# Mutating a nanobody against spermine/spermidine acetyltransferase

The target is a bacterial spermine/spermidine acetyltransferase: MYKYREATENDFNEICSLIKSREEMFLVYPKGNYPLTVAQITELSKERMELTVAVDEFGIVGFANIYDYNENEYVFIGNVIIEKQYRGKGLGKEIVSYMLEKAFVKYGLCEVRISVFSENIPALLLYSNFGFTPYALEERKNHEGRRVALIHMKMENNRLKGILLASRKK

The starting binder is a nanobody: QVQLQESGGGLVQAGGSLRLSCAASGYTSNIFTMGWYRQAPGKEREFVAAIFYAGTIEYADSVKGRFTISRDNAKNTVYLQMNSLKPEDTAVYYCAAIVTGGSLSEYWGQGTQVTVSS

Modelled complex:
Amino acid sequence: MYKYREATENDFNEICSLIKSREEMFLVYPKGNYPLTVAQITELSKERMELTVAVDEFGIVGFANIYDYNENEYVFIGNVIIEKQYRGKGLGKEIVSYMLEKAFVKYGLCEVRISVFSENIPALLLYSNFGFTPYALEERKNHEGRRVALIHMKMENNRLKGILLASRKK
Amino acid sequence: QVQLQESGGGLVQAGGSLRLSCAASGYTSNIFTMGWYRQAPGKEREFVAAIFYAGTIEYADSVKGRFTISRDNAKNTVYLQMNSLKPEDTAVYYCAAIVTGGSLSEYWGQGTQVTVSS
Repeated sequence: MYKYREATENDFNEICSLIKSREEMFLVYPKGNYPLTVAQITELSKERMELTVAVDEFGIVGFANIYDYNENEYVFIGNVIIEKQYRGKGLGKEIVSYMLEKAFVKYGLCEVRISVFSENIPALLLYSNFGFTPYALEERKNHEGRRVALIHMKMENNRLKGILLASRKK
Repeated sequence: QVQLQESGGGLVQAGGSLRLSCAASGYTSNIFTMGWYRQAPGKEREFVAAIFYAGTIEYADSVKGRFTISRDNAKNTVYLQMNSLKPEDTAVYYCAAIVTGGSLSEYWGQGTQVTVSS
């Protein structure tokens, strides 16, 4: 069972070690430069919210955050990183669930967004199976200069509010 | 699809306790949230408590400190421990689940009656 908590500066070296290649860096933090450094995470921490680590008995095994907060409307989940040997074991579903709960419950938002590159098939399938649906695409170049799609996906809070918060709307 | 079965309702004196259970069966792997709502005669259904997949818990203000939601993931079962019961807690209590996968779906149990006598 994984534990989730807010990241602190003492965690940044471990978070950096989660990304093992230029290819992985592109998929999860394309605006940064491989290798991921404490300086880069420090700058990220000034722009992002809810920096979150997943932890087990061996240390930090996952990371995510939220960004592009639009009060009372939406937020993005970003930089979803899973330690390589923990992939395919349900941690991705847990991290995304944890971040969704923050957005929907703590922040009371109407929708949550997430962006994924067309080459990241495991993440695309995870988000689609979770219930995210595409709403836009943008062209990008990957780390090899090839054309890829950045797929913007969303999940709306209307049904969750109907069951949990009664959508206490006015 | 998911089926929900409540149990544990009944008659209890004010100040007493009851524990409700809701067992989920069917395609339970995509359950995102399970929780409890209640409906008293002549009133609208209102939220009581919920537990999310990742463990976040929410309570209605009217039950905070008196009710506790918990779950057993191995049994796909959630529990509502209701302590310090009051006559105004009298209602039919419904278990509900939100399921992901494709589109969000709501599933509801048939309800269990809780009656608190003074």

Residues are numbered sequentially along each chain, without an antibody numbering scheme. None of these binders has been made or assayed, and all structures and outcomes are computed.

The site is largely helical. One stretch of the target, from Lys93 to Val105, mixes charged, polar and hydrophobic side chains and faces the binder's CDR1 and CDR2 loops. A hydrophobic patch formed by the target's Leu160, Ile163 and Leu164 meets both loop and framework residues, while CDR3 also reaches the target's Asn129 and Phe130. Each variant is built on, and compared with, the best design so far.

## Y53K

With Y53K in CDR2, the nanobody is predicted to bind more weakly. Binder Tyr53 lies against the target's Lys93, Glu94 and Ser97, whereas the lysine variant has no reliable placement. Lysine might pair with Glu94, but it gives up a flat ring and brings positive charge near Lys93, either of which could be costly. Tyr53 stays.

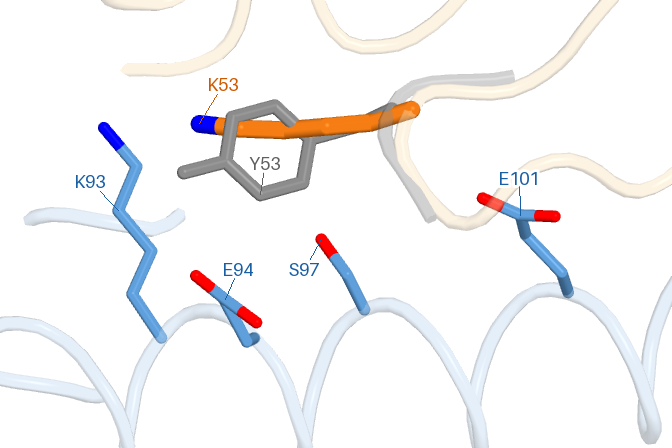
Y53K beside target Lys93, Glu94, Ser97 and Glu101, with the old side chain gray, the new one orange and target residues blue. The close-ups each come from a single predicted structure, whose polar contacts are dashed; only those that persist from model to model count as bonds in the text.

## S29P + F52D + G55S

The modelled interface deteriorates with S29P + F52D + G55S, and the binder's position becomes uncertain. In CDR1, Ser29 had made a backbone hydrogen bond to target Lys93. In CDR2, Phe52 had covered the target's Glu101, Val105, Leu160 and Leu164, with Gly55 only grazing Glu101. An aspartate among hydrophobic groups and beside a glutamate is a plausible culprit, although proline or serine could also distort the loops. All three mutations are dropped.

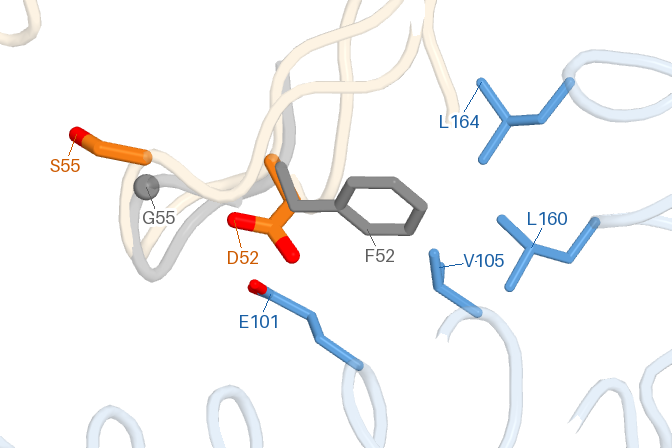
F52D and G55S, laid onto the earlier design's pose, near target Glu101, Val105, Leu160 and Leu164.

## A50V + T56V + G102E

A50V + T56V + G102E gives a variant predicted to bind more weakly, with no dependable pose. Binder Ala50 had touched target Leu164, Thr56 had hydrogen-bonded to target Glu101, and Gly102 in CDR3 had skimmed the target's Ser128, Asn129 and Gly131. Valine resembles threonine in shape but has no hydroxyl to offer a carboxylate, and the other mutations add bulk. Their effects cannot be separated, and none is kept.

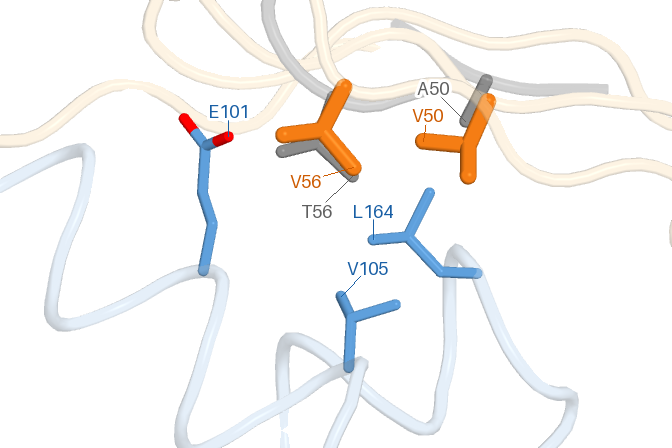
T56V and A50V, superimposed on the earlier pose, with target Glu101, Val105 and Leu164.

## S29N

S29N leaves predicted binding essentially unchanged. Asn29 makes the same bond to target Lys93 as serine does, and because it uses the binder's backbone, the side chain probably matters little. Elsewhere, framework Phe47 loses touch with target Leu164. Ser29 is retained.

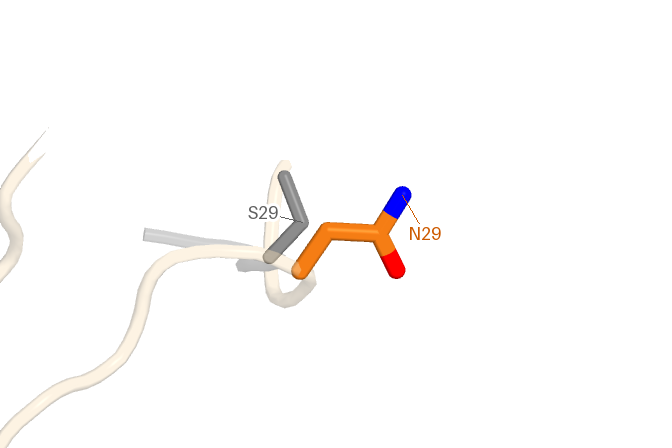
S29N, with no target residue close enough to be drawn.

## I98L

The modelled interface improves with I98L in CDR3. Isoleucine contacts the target's Leu160 and Ile163, while leucine contacts Arg159 and Ile163. Moving the branch point of the side chain may let this hydrophobic region settle differently.

The changes spread well beyond the mutation. Binder Asn30 gains a hydrogen bond to the backbone of target Asn129, and binder Thr33 and Tyr37 reach target Ile163 and Gly162, respectively. Meanwhile, binder Ala54 and Thr56 lose their backbone bonds to target Glu101, and Phe47 leaves target Leu164. No single contact explains the net gain. This variant becomes the best design so far.

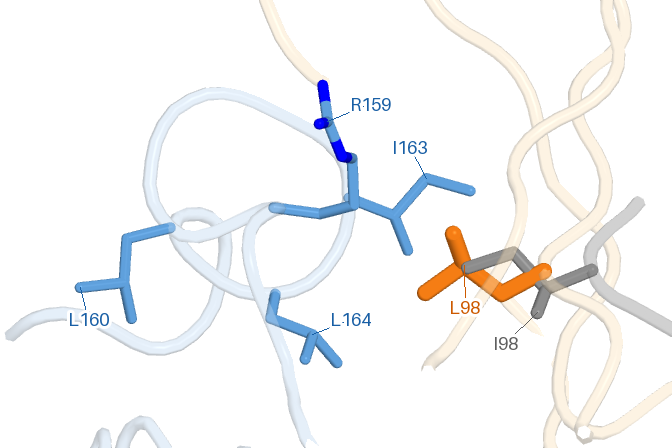
I98L among target Arg159, Leu160, Ile163 and Leu164.

## S29F + F32W + I57T

With S29F + F32W + I57T, predicted binding is far weaker, and no convincing complex forms. Before the change, binder Ser29 bonds to target Lys93, Phe32 rests against the target's Leu100, Glu101 and Phe104, and Ile57 has no lasting contact. Enlarging two CDR1 residues at once might crowd the loop, or threonine might unsettle CDR2, but this variant cannot tell us which mutation is responsible. The set is discarded.

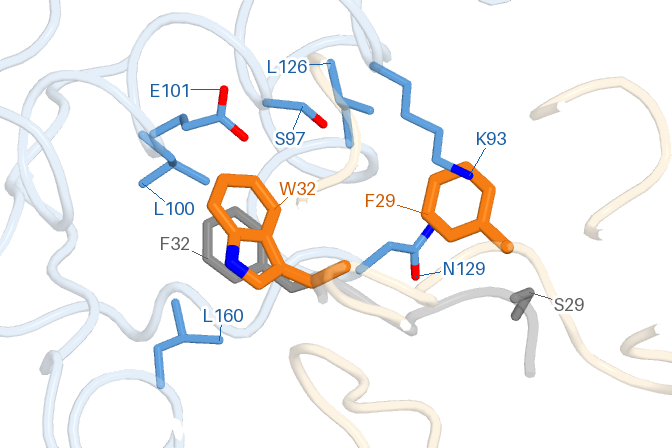
F32W and S29F near target Lys93, Ser97, Leu100, Glu101 and Asn129.

## T33Q + A54S + S105Y

The nanobody carrying T33Q + A54S + S105Y is predicted to bind more tightly. Ser54 keeps alanine's contact with target Tyr98 and adds a hydrogen bond to target Glu101, a natural pairing of hydroxyl and carboxylate. Gln33 gives up threonine's contact with target Ile163 and only brushes Leu164. Position 105 in CDR3 has no persistent partner before or after.

Elsewhere, binder Ser103 bonds to the backbone of target Glu156, and binder Asn30 and Glu58 meet target Phe130 and Ala166, respectively. The serine bond is an attractive explanation, but the credit belongs to the combination, which is carried forward whole.

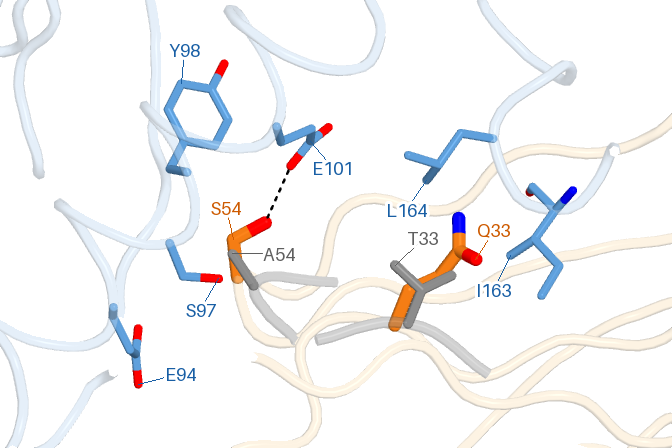
A54S and T33Q with target Tyr98, Glu101, Ile163 and Leu164.

## Y53F + L98R + L104Y

Y53F + L98R + L104Y makes the modelled interface deteriorate sharply, leaving the binding mode unresolved. In the best design so far, binder Leu98 touches target Leu164. Binder Leu104 lies against target Phe104 and Asn157 and shares a main-chain hydrogen bond with Glu156. Arginine puts a charge into the hydrophobic patch, and tyrosine may be too large for the space at 104. Position 53, beside target Lys93, Glu94 and Ser97, also loses its hydroxyl. Any of these could contribute, and none is adopted.

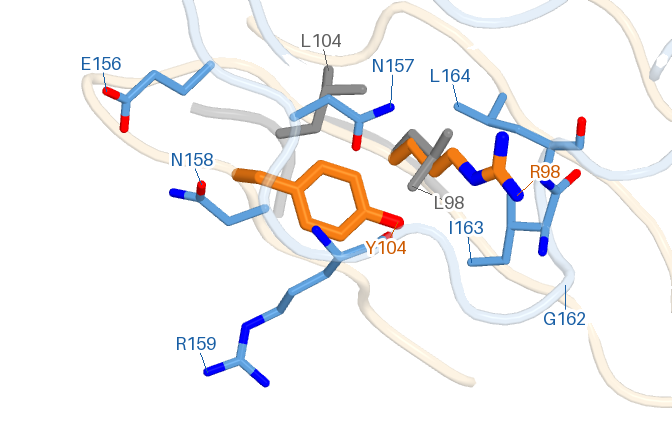
L104Y and L98R, placed on the earlier pose, near target Glu156, Asn157, Ile163 and Leu164.

## Y53I

Y53I alone is predicted to weaken binding. Where tyrosine spans the target's Lys93, Glu94 and Ser97, the shorter isoleucine makes only glancing contact with Lys93 and Ser97. Binder Gly102 also loses its main-chain bond with target Glu156, and the contacts with target Phe130 and Ala166 made by Asn30 and Glu58 disappear. Together with the lysine result, this suggests that the helix surface suits a broad ring. Tyr53 remains.

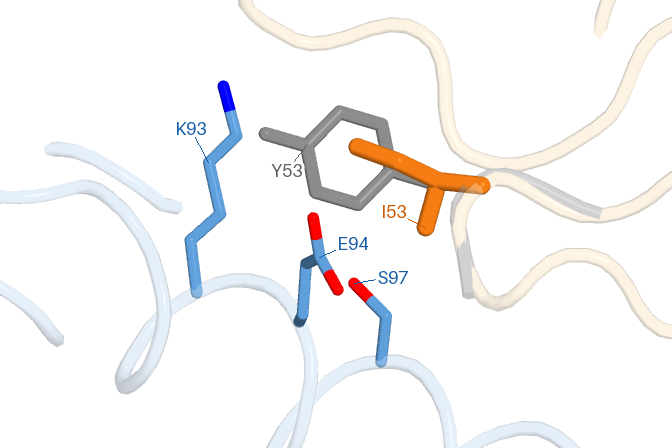
Y53I opposite target Lys93, Glu94 and Ser97.

## S29Y

The modelled interface neither improves nor deteriorates appreciably with S29Y. Tyr29 preserves the backbone bond to target Lys93 and lays its ring against Lys93 and Asn129. A close approach of like charges, binder Glu58 and target Glu101, also disappears. These apparent gains bring no clear benefit, so the position seems permissive, and serine stays.

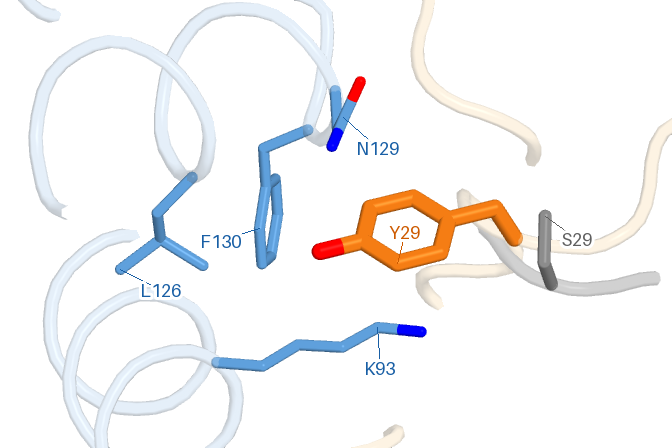
S29Y beside target Lys93, Leu126, Asn129 and Phe130.

## E58D

Predicted binding holds about level with E58D in CDR2. Glutamate touches target Ala166 but sits near the negative charge of target Glu101. The shorter aspartate avoids that neighbor and only just reaches Ala166, Ser167 and Lys169. Less repulsion may offset less contact. Glu58 is kept.

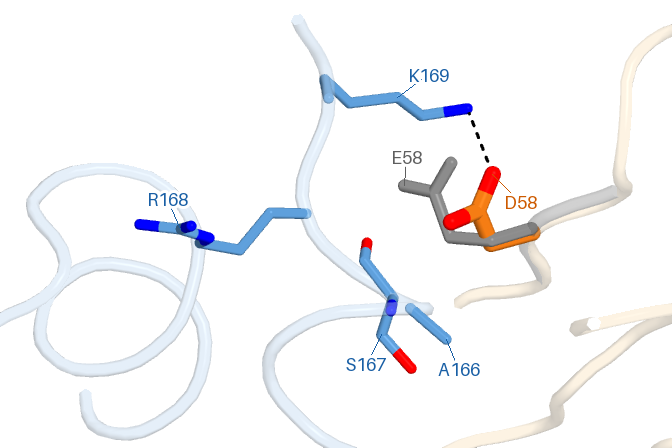
E58D near target Ala166, Ser167, Arg168 and Lys169.

## Q33L

The Q33L variant is predicted to bind more weakly. Binder Gln33 is at the fringe of target Leu164, yet leucine finds no stable contact with that hydrophobic neighbor. Binder Phe47 and Glu58 leave target Ala166, while Phe52 and Glu58 meet Arg168, the glutamate through a salt bridge. Even with this new charge pair the variant fares worse, which the contacts do not readily explain. Glutamine is retained.

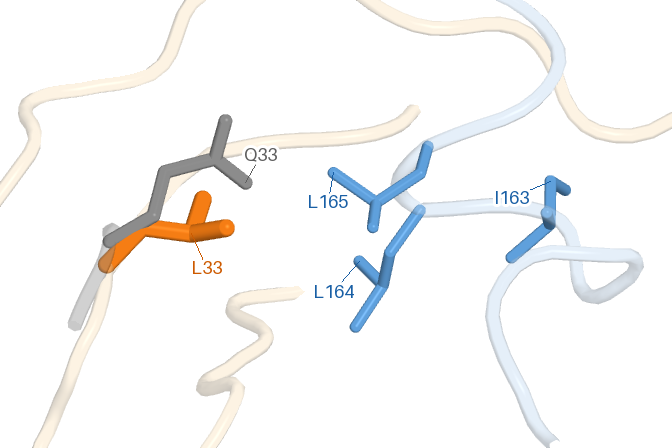
Q33L next to target Ile163, Leu164 and Leu165.

## S54D

With S54D, the modelled interface deteriorates severely, and the binder no longer docks in a well-defined way. Ser54 had touched target Tyr98 and hydrogen-bonded to Glu101. Aspartate replaces a hydrogen-bond donor with a negative charge facing that glutamate, so repulsion is the likely cause. Ser54 stays.

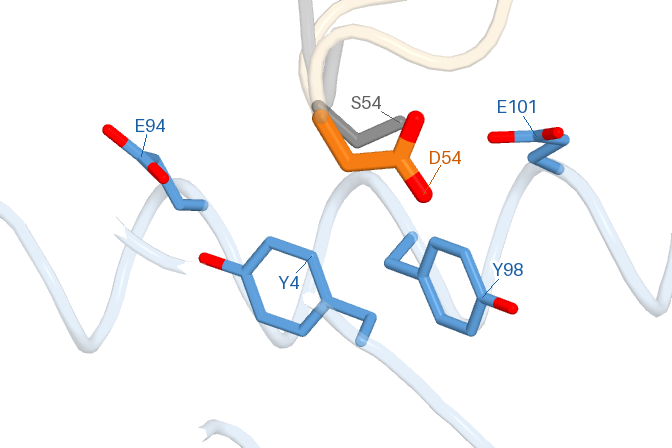
S54D, overlaid on the earlier pose, with target Tyr4, Glu94, Tyr98 and Glu101.

## Q33M

Q33M yields weaker predicted binding. Methionine is about as long and flexible as glutamine, but it does not maintain even the marginal contact with target Leu164, and binder Glu58 loses target Ala166. Since leucine also does worse, position 33 may prefer a polar group, although the contacts here offer little evidence of why. Gln33 is kept.

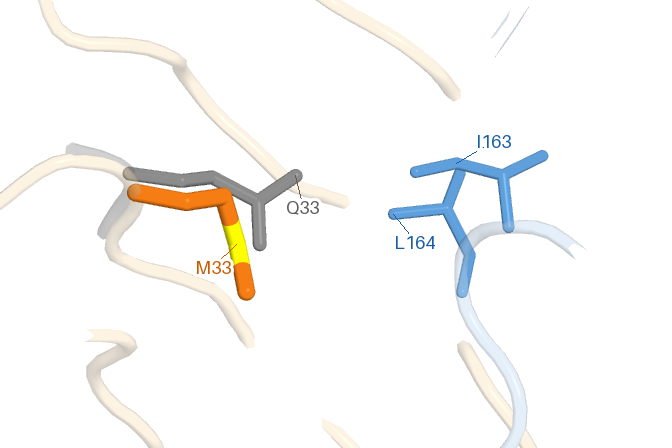
Q33M beside target Ile163 and Leu164.

## F32W

On its own, F32W makes the modelled interface improve greatly. Like phenylalanine, Trp32 lies against the target's Ser97, Leu100, Glu101 and Phe104, but it also hydrogen-bonds to the side chain and backbone of Ser97. The indole offers a larger surface and an NH donor, which appear well matched to this partly polar helix face.

The gain comes despite lost contacts between binder Asn30 and target Phe130, Tyr37 and the Ile163 backbone, and Phe47 and Ala166. The earlier setback with S29F + F32W + I57T therefore probably reflects the accompanying mutations or the different background. Trp32 joins the best design so far.

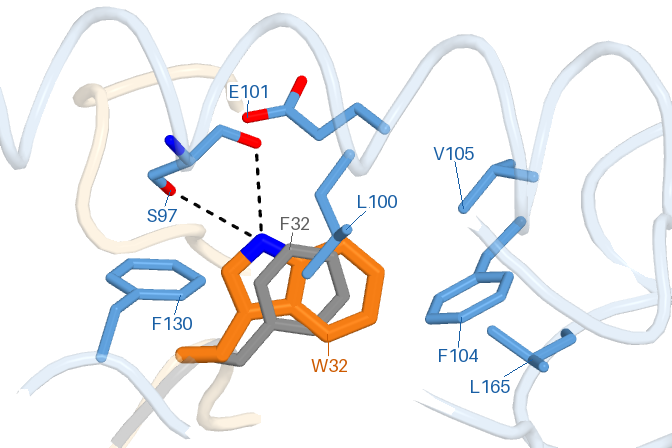
F32W against target Ser97, Leu100, Glu101 and Phe104.

## W32F + Y53L + S54T

After W32F + Y53L + S54T, the nanobody is predicted to bind much more weakly. Phe32 lacks tryptophan's hydrogen bonds to target Ser97 and its contact with Phe104. Leu53 reaches only target Lys93, whereas Thr54 preserves serine's interactions with target Tyr98 and Glu101. Binder Phe47 regains target Ala166, but Gly102 loses its bond with Glu156. The single mutations at 32 and 53 suggest that replacing those rings does most of the harm. The variant is set aside.

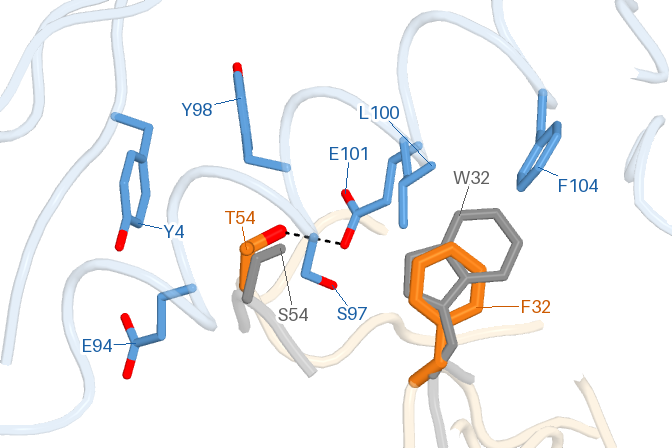
W32F and S54T near target Ser97, Tyr98, Leu100, Glu101 and Phe104.

## The final design

The best design overall carries F32W + T33Q + A54S + I98L + S105Y: QVQLQESGGGLVQAGGSLRLSCAASGYTSNIWQMGWYRQAPGKEREFVAAIFYSGTIEYADSVKGRFTISRDNAKNTVYLQMNSLKPEDTAVYYCAALVTGGSLYEYWGQGTQVTVSS

It is predicted to bind far more tightly than the starting nanobody, and its interface is modelled with confidence. In this complex, target Arg168 accepts the company of binder Phe47, hydrogen-bonds to Gln33 and forms a salt bridge with Glu58.

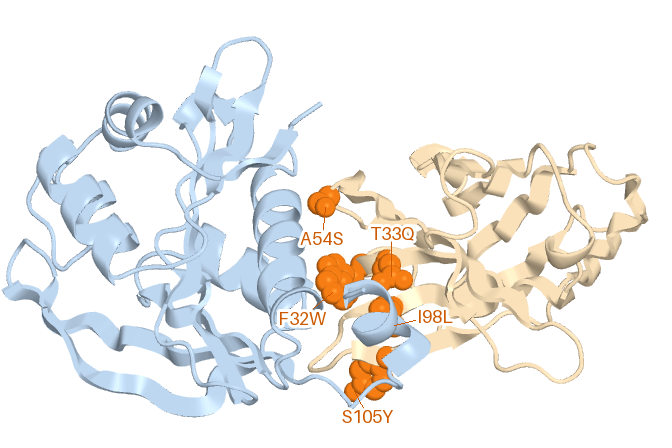
The whole final complex, with the target pale blue, the binder pale orange and side chains that differ from the start as orange spheres.

## What this target wants from a binder

The predictions favor large aromatic residues against the target's Lys93 to Val105 helix. Tryptophan at binder position 32 combines packing with hydrogen bonds to target Ser97, and tyrosine at 53 outperforms lysine and isoleucine. Target Glu101 is well served by small hydroxyl-bearing side chains at binder positions 54 and 56, with Phe52 alongside.

Around the target's Leu160, Ile163 and Leu164, the models favor hydrophobic partners: leucine at binder position 98, supported by Leu104 and framework Tyr37 and Trp108. Binder residues 102 to 104 add hydrogen bonds to the backbone of target Glu156. Position 33 does better with glutamine than with leucine or methionine, while 29 accepts serine, asparagine or tyrosine, and 58 accepts either acid.

The clearest things to avoid are a negative charge at binder position 54 and the loss of tryptophan at 32 or tyrosine at 53. Charged residues at 52 and 98 and valine at 56 also look unfavorable, although they appear only in combination with other mutations.